# Substitutions in a minibinder designed against TerB

The target was the tellurite resistance protein TerB from Pseudomonadota, or possibly one domain of it. The site combined a largely hydrophobic N-terminal helix with a later stretch of helix and loop.

Target sequence: MGLFQDAFTRVGRVVMSYAGDTAFLHAACSAAAAVILADQEIDEQEIETALADLSNNPILHKSYGVLKLEQELHEAIARAKSRAGRLENLRLVGGIADRPLEQRQDVFLIAADVADQGGISELEHKALDEIAEVLSVDKAALLGL

Starting binder sequence: PSEDDIELMIVDAILSELYYLYNKVLRALAEAKEEGADEEEIKYLERMANMLAEIIAIILELREKVREKKARHWLAEHN

The predicted pose of the binder on its target:
């Protein structure tokens, strides 16, 4: 009984990893978008960094192809161009606030990688502060401070 | 049949169904590539194949653990 239950628990985890995770997808893309538009200028290098990190994330890479990730990221960027959209992006980041710490930290670190393209600006630090508050993660610890 | 034998029959039945599905997905993937299907269809089939392969690996591990349990029970009953 224990052997079978252990195996089926593992199978269920595999199935769920391929079924997708819309809340995590939206949180990761919205966090990245908040950083990308922190200074109101879109940097293609930051978009490329975001897509690379999204594509390599263990939760996302099994469920979503590059085209879907790119589409969702660009939608989050489009939202970030308005005050209402920036609030919606923060709400979407908060959609994973009840997840295990590792998942919440992963989303913050995607945003941090996007920000750290030659140093993190003051506006990007403010964006990261908001993300860390919503996710209840330790920004200083995650940035190595 | 012993309880261990029933468990092995169940695991083998599960593996049989998983291999059937896996082979169907692999054939569909090969056909999609040969016919020049779009990239999203090919990626969908590849994800399905990868998922099934991971599941099959887990169930193969289960079968080995049940075989080891059966061997231990046989030794206990015969010495």
């Amino acid at each position: 009984m224990g052997l079978f239950q252990d195996a089926f628990t593992r199978v269920g985890r595999v199935v769920m990893s391929y079924a997708g995770d819309t809340a995590f997808l939206h949180a990761a893309c919205s966090a990245a978008a908040a950083v990308i538009l922190a200074d109101q200028e879109i940097d293609e290098q930051e978009i490329e960094t975001a897509l690379a990190d999204l594509s390599n994330n263990p939760i996302l890479h099994k469920s979503y192809g590059v085209l879907k990730l790119e589409q969702e990221l660009h939608e989050a960027i489009a939202r970030a161009k308005s005050r209402a959209g920036r609030l919606e992006n923060l709400r979407l980041v908060g959609g994973i606030a009840d997840r295990p710490l590792e998942q919440r930290q992963d989303v913050f670190l995607i945003a941090a990688d996007v920000a750290d393209q030659g140093g993190i600006s003051e506006l990007e630090h403010k964006a990261l502060d908001e993300i860390a508050e919503v996710l209840s993660v330790d920004k200083a610890a995650l940035l190595g401070l | 049949p012993s309880e261990d034998d029933i468990e092995l029959m169940i695991v083998d039945a599960i593996l049989s169904e998983l291999y059937y599905l896996y082979n169907k997905v692999l054939r569909a993937l090969a056909e999609a590539k040969e016919e020049g299907a779009d990239e999203e269809e090919i990626k969908y089939l590849e994800r399905m194949a990868n998922m099934l392969a991971e599941i099959i690996a887990i169930i193969l591990e289960l079968r080995e653990k049940v075989r080891e349990k059966k061997a231990r029970h046989w030794l206990a009953e015969h010495n």

The 79-residue binder had two helices. Its second helix lay along target L3, F4, A7, R10, V11, V14, V15 and Y18 and reached target K62, S63 and L67, while its first helix met target F4 and F8. All structures and changes in binding described here were computed, and none was measured. Each trial was made from, and compared with, the best design so far. Substitutions always refer to the binder.

## The surface around target Y18 and the neighboring loop

Trial 1 introduced I14L, N50Q and E54A, and computed binding went down. Binder I14 had rested on target F8, and N50 on target Y18. Binder E54 had touched target V14, hydrogen-bonded to Y18 and formed a salt bridge with K62. Alanine can make neither polar interaction, which may have contributed, but the variant could not be placed reliably on the target.

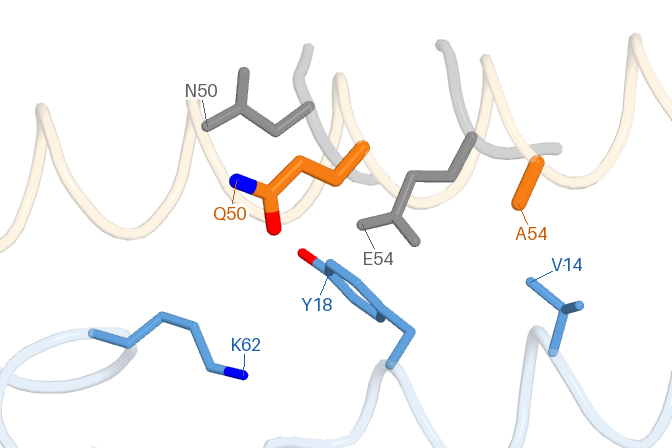
E54A and N50Q near target V14, Y18 and K62, with old side chains in gray, new ones in orange and target residues in blue. The close-ups each come from a single predicted structure, whose polar contacts are dashed; some don't hold up in repeat predictions, and the text doesn't count them.

In trial 2, E40V and E54V were predicted to weaken binding. Binder E40 had lain against target L67. Valine at 54, like alanine, removed the carboxylate that engaged target Y18 and K62, a plausible shared cause. The binding arrangement was again uncertain.

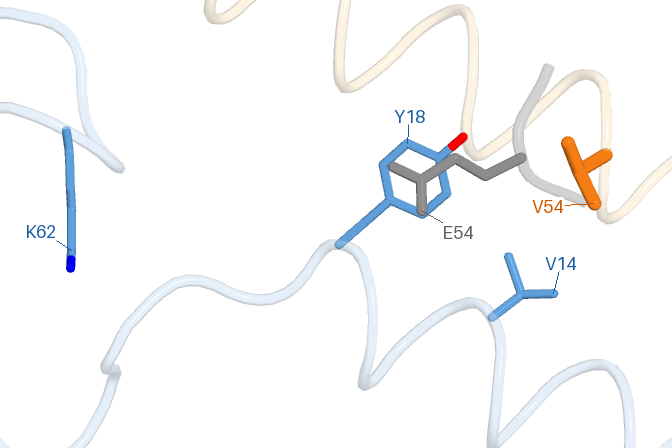
E54V beside target V14, Y18 and K62.

Trial 3 combined K43H and R47M, with a positive predicted effect. Binder K43 had made no lasting contact, whereas histidine met target Y64 and G65 and hydrogen-bonded to the G65 backbone. Binder M47 gave up the arginine's hydrogen bond to the target K62 backbone but lay against Y18, K62 and S63. The compact, polar histidine may have suited the exposed loop backbone, although neither substitution was tested alone. Both were carried forward.

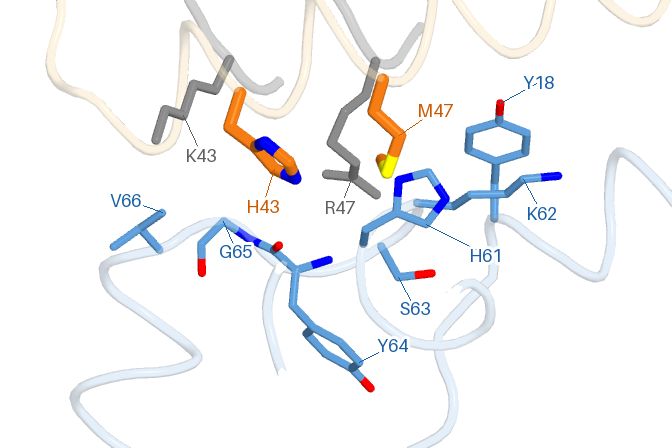
R47M and K43H beside target Y18 and the stretch from H61 to V66.

With E40Y, M51Y and E61D in trial 4, computed binding fell sharply. Binder E40 had only grazed target L67, but M51 had covered target V15 and Y18, and E61 had paired with target R10. A rigid tyrosine might not fit where methionine did, and aspartate might fall short of the arginine. No dependable model of the complex emerged to test either idea.

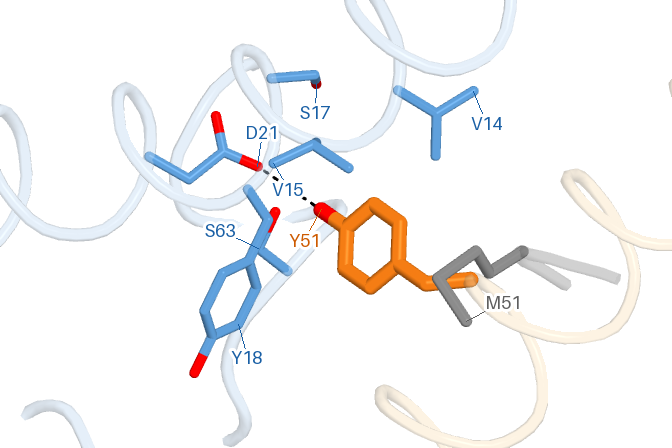
M51Y among target V14, V15, S17, Y18, D21 and S63.

Trial 5 made K33I, E34R and M47R, and computed binding was essentially unchanged. Binder positions 33 and 34 stayed off the interface. The restored arginine regained its hydrogen bond to the target K62 backbone, while binder H43 lost its hold on target Y64 and G65. These changes may have offset one another, and the substitutions were not kept.

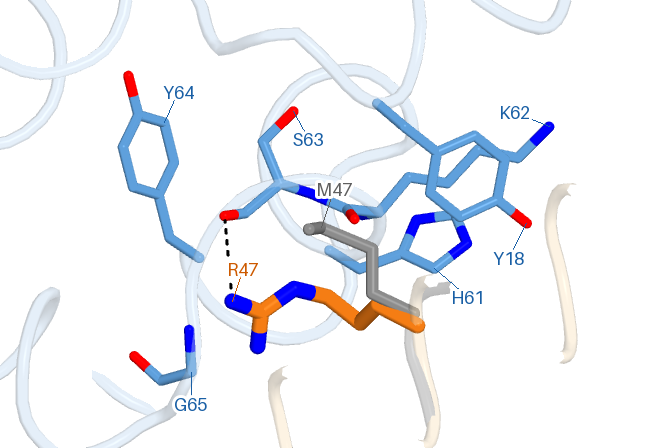
M47R beside target Y18 and the stretch from H61 to G65.

The substitutions of trial 6, E54R, I59V and L62I, were computed to be strongly unfavorable. Arginine removed the carboxylate at 54 and would bring positive charge near target K62. Binder I59 had brushed target F8 and V11, and L62 had nestled against target L3, F4 and A7, where isoleucine's different branching might fit poorly. With the binder's position unresolved, these explanations remained tentative.

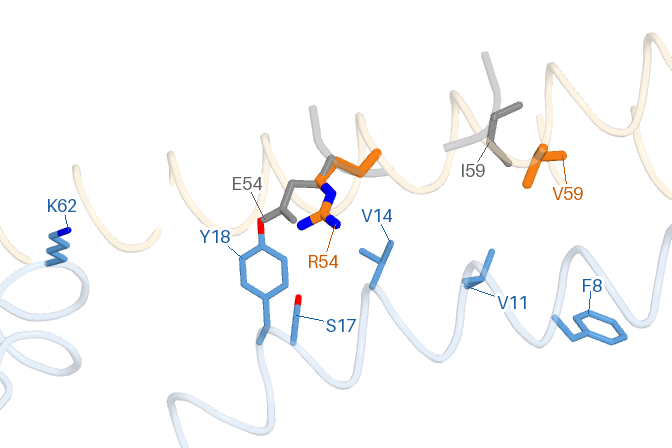
E54R and I59V with target F8, V11, V14, S17, Y18 and K62.

## The target backbone at V66 to K68 and the N-terminal helix

Trial 7 introduced L21A, E40D and H78N, and computed binding rose sharply. Binder positions 21 and 78 had no stable contact before or after. Where E40 had skimmed target L67, D40 settled against G65 and L67 and hydrogen-bonded to the backbone of V66, L67 and K68. The shorter side chain probably placed its carboxylate well to accept bonds from the amides at the start of this target helix.

Binder H43 also shifted its hydrogen bonding from the target G65 backbone to that of H61, and M47 exchanged target S63 for H61. Aspartate was the likeliest source of the gain, though it was not isolated. All three substitutions were carried forward.

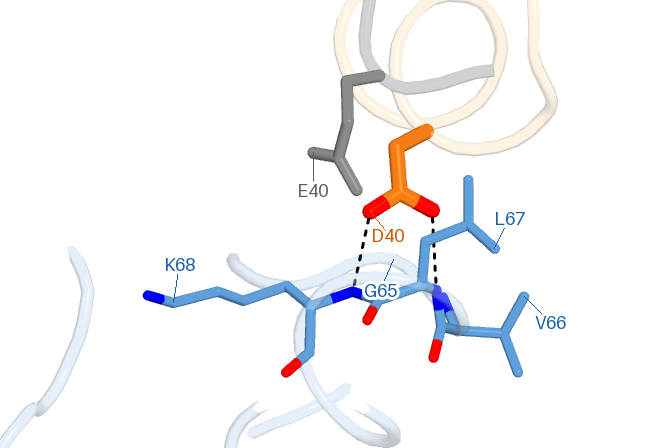
E40D beside target G65, V66, L67 and K68.

In trial 8, E17S, E41Y and K69Q had a large negative predicted effect. Binder positions 17 and 41 remained out of contact, and 69 stayed at the edge of target L3, so the direct contacts did not explain the result. Elsewhere, binder D40 lost its bonds to the target V66 and K68 backbone, and binder V66 left target F4, suggesting a shift in how the binder sat.

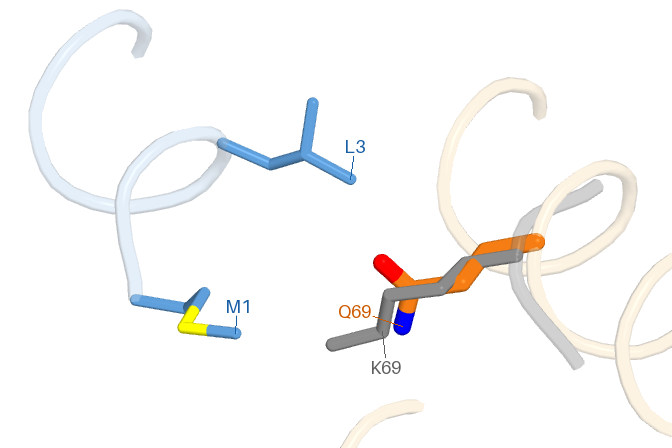
K69Q near target M1 and L3.

V11N, M51G and K65I, tried in trial 9, were predicted to weaken binding greatly. Binder V11 had touched target F4, M51 had covered target V15 and Y18, and K65 had rested on target L3 near R10. Asparagine would put a polar group against an aromatic ring, and glycine would remove a hydrophobic side chain and might loosen the helix. The modelled complex was too uncertain to show new contacts.

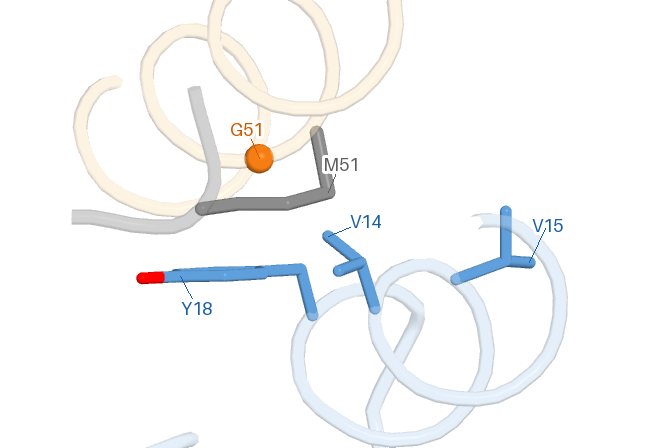
M51G beside target V14, V15 and Y18.

Trial 10 made D40Q, I58W and L62M, and computed binding dropped steeply. Glutamine is longer than aspartate and uncharged, so it probably suited the target backbone less well. Binder I58 had fitted against target A7, R10 and V11, where tryptophan may have been too large, and L62 had met target L3, F4 and A7. No reliable placement was obtained.

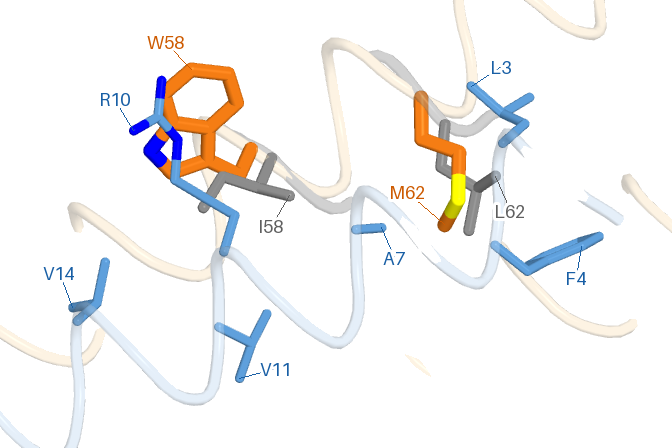
I58W and L62M with target L3, F4, A7, R10, V11 and V14.

For H43F, A57D and I58V in trial 11, the predicted effect was negative. Binder V58 kept the isoleucine's partners, and D57 stayed clear of the target. F43 lay against target S63, Y64 and G65, but its ring could not reproduce the histidine's hydrogen bonds to the H61 and Y64 backbone. Binder D40 also lost bonds to target V66 and L67, suggesting that histidine had helped to position it.

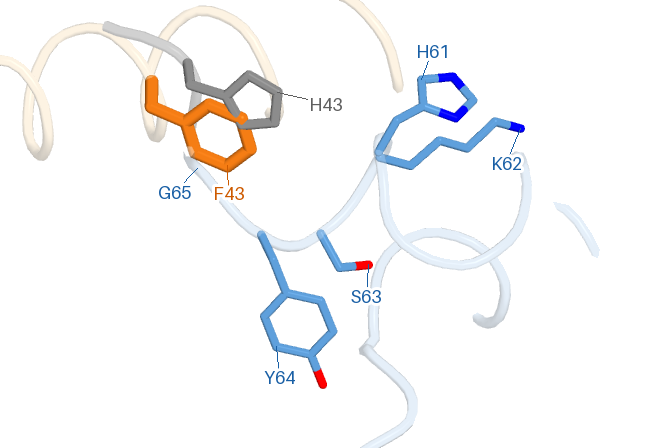
H43F beside target H61, K62, S63, Y64 and G65.

## The binder loop and the edge at target L3

Trial 12 combined A21S, D38P and K65E and was computed to be highly unfavorable. Binder positions 21 and 38 showed no persistent contact in either form. E65 kept the contact with target L3 and removed the like-charge pairing with target R10, but formed no salt bridge. Meanwhile, binder D40 lost its contact with target G65 and its bonds to the V66 and L67 backbone.

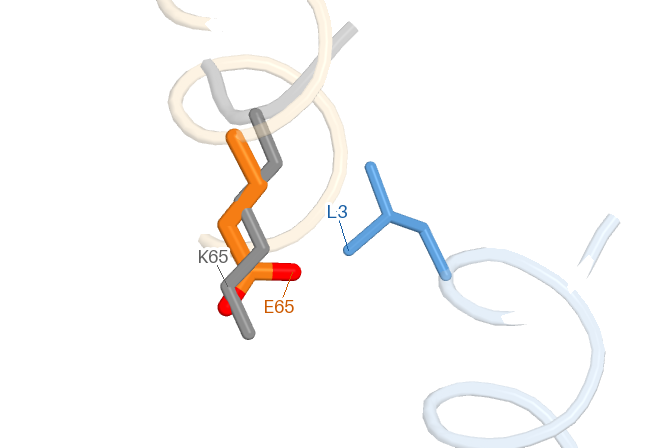
K65E beside target L3.

Trial 13 paired A37S with the same D38P and K65E, and computed binding again went far down. Binder position 37 made no contact, E65 stayed on target L3, and D40 suffered the same losses. Proline may have reshaped the binder loop leading into D40, although its effect could not be separated from that of K65E.

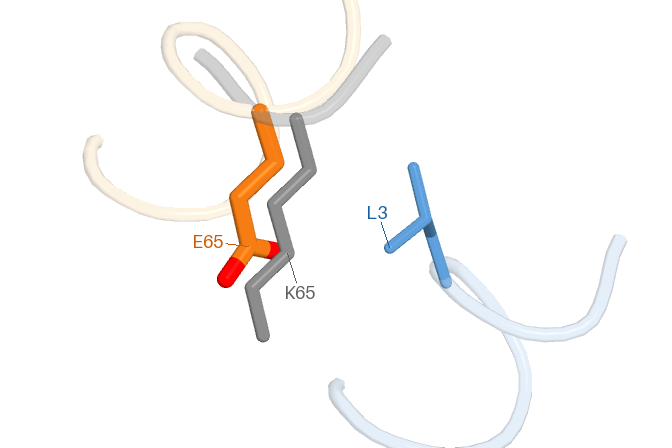
K65E, made alongside A37S and D38P, next to target L3.

S2T and K69Q left computed binding about the same in trial 14. Binder position 2 was off the interface, and glutamine at 69 touched target L3 as lightly as lysine had. Binder E39 picked up a contact with target V66. Neither substitution was kept, but the result suggested that K69Q alone had not caused the drop in trial 8.

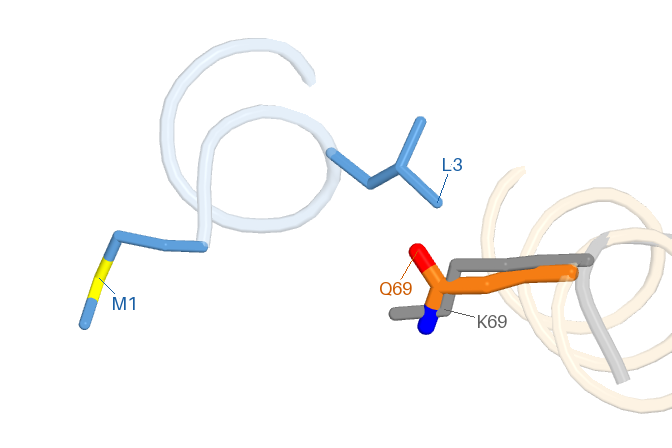
K69Q, made alongside S2T, near target M1 and L3.

In trial 15, K24G, K33I and K69Q were predicted to strengthen binding. Binder positions 24 and 33 did not engage the target, and 69 remained marginal at target L3, so the contacts offered no explanation. Removing three lysines lowered the binder's positive charge, but whether that mattered was unknown. All three substitutions were carried forward.

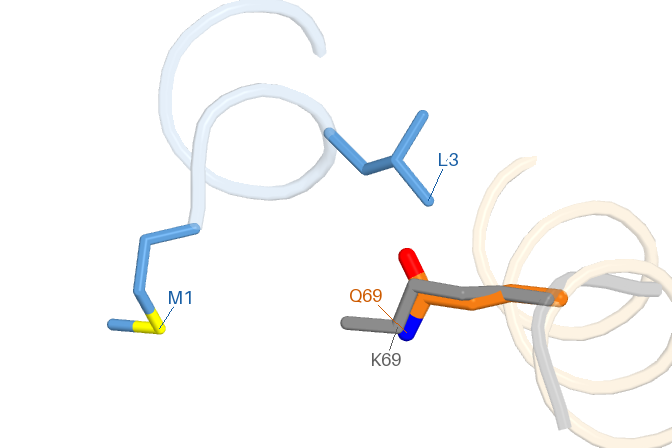
K69Q, made alongside K24G and K33I, near target M1 and L3.

## The face of the target's N-terminal helix and the loop contacts

Trial 16 introduced E7P, V11A and H43F, with a strongly negative predicted effect. Binder P7 still met target F4, although proline may have strained the helix, and the smaller A11 scarcely reached F4. F43 again replaced backbone hydrogen bonds with nonpolar contact at target S63, Y64 and G65. As in trial 11, binder D40 lost its bond to target V66, and here binder D38 also lost a contact with target L67.

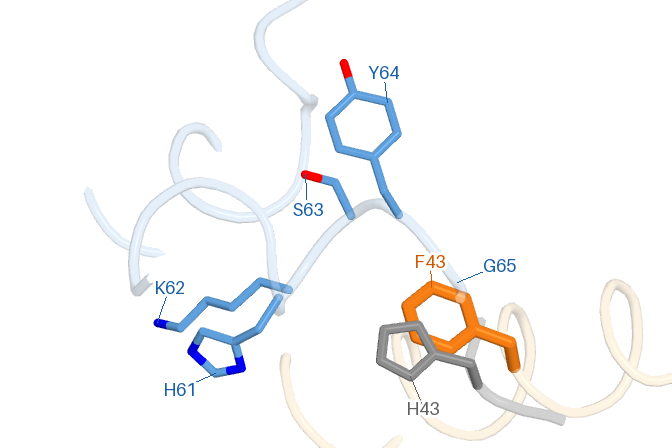
H43F, made alongside E7P and V11A, beside target H61 to G65.

D40E, M48F and I58Y were computed to be very unfavorable in trial 17. Glutamate at 40 kept the charge but none of the aspartate's contacts, supporting the inference that length mattered. Binder F48 lost the methionine's faint contact with target Y18. Y58 left target A7 and V11 and lay against R10 and V14, perhaps because it was too bulky. Binder H43 also let go of target H61.

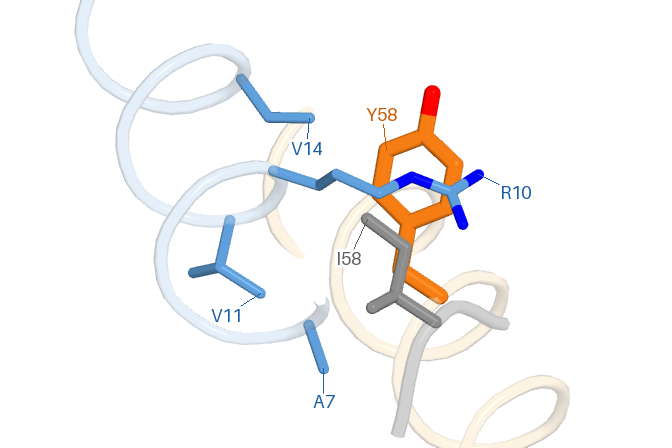
I58Y with target A7, R10, V11 and V14.

Trial 18 made E7K and I55F, and computed binding went down by a wide margin. Binder K7 still touched target F4. F55 spread from target V11 onto V14 and V15, but binder M51 lost V15 and E54 no longer lay against target Y18. The larger ring may have crowded its neighbors, though the charge reversal at 7 could also have contributed.

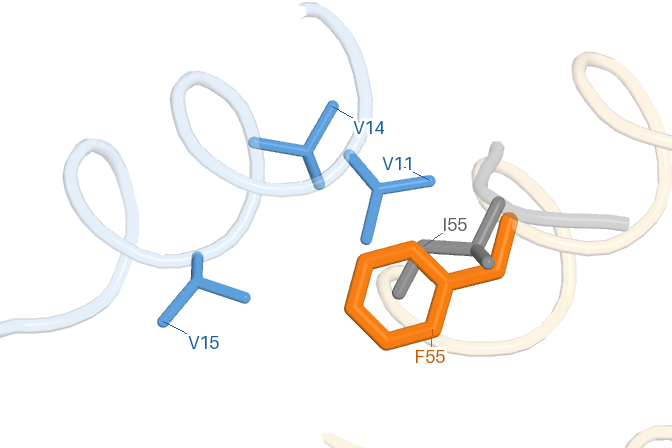
I55F against target V11, V14 and V15.

## What the predictions favor at this site

The best design came from trial 15 and carried L21A, K24G, K33I, E40D, K43H, R47M, K69Q and H78N. Its computed binding was far stronger than that of the start, and its interface was modelled with confidence.

Final binder sequence: PSEDDIELMIVDAILSELYYAYNGVLRALAEAIEEGADEDEIHYLEMMANMLAEIIAIILELREKVREQKARHWLAENN

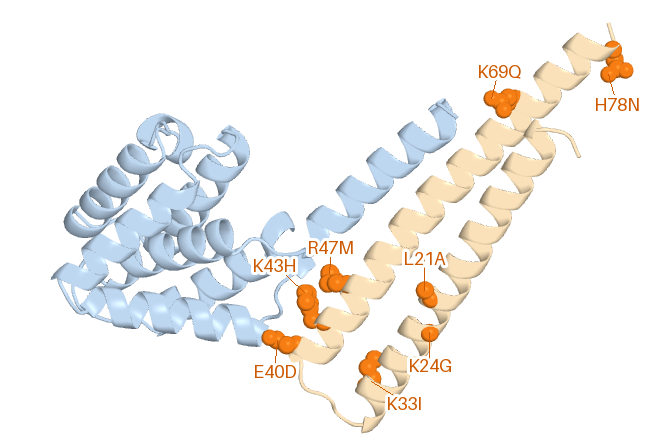
The final complex, with the target in pale blue, the binder in pale orange and side chains that differ from the start as orange spheres.

The predictions favored short polar side chains against the target backbone: aspartate at binder position 40 for target V66 to K68, and histidine at 43 for target H61 and Y64. Methionine at 47 covered target Y18, H61 and K62, although arginine appeared tolerable. Along the target's N-terminal helix, the favored design kept medium-sized hydrophobic residues at binder V11, I14, M51, I55, I58 and L62.

Binder E61 paired with target R10, and E54 hydrogen-bonded to target Y18. The salt bridge from E54 to target K62 seemed less important, since the final design lacked it and several designs with weaker computed binding had it.

The predictions argued against longer side chains at binder position 40, phenylalanine at 43, loss of glutamate at 54, aromatic rings at 51, 55 or 58, and proline at 38 combined with glutamate at 65. Because every trial changed several residues, these preferences for individual positions remained inferences.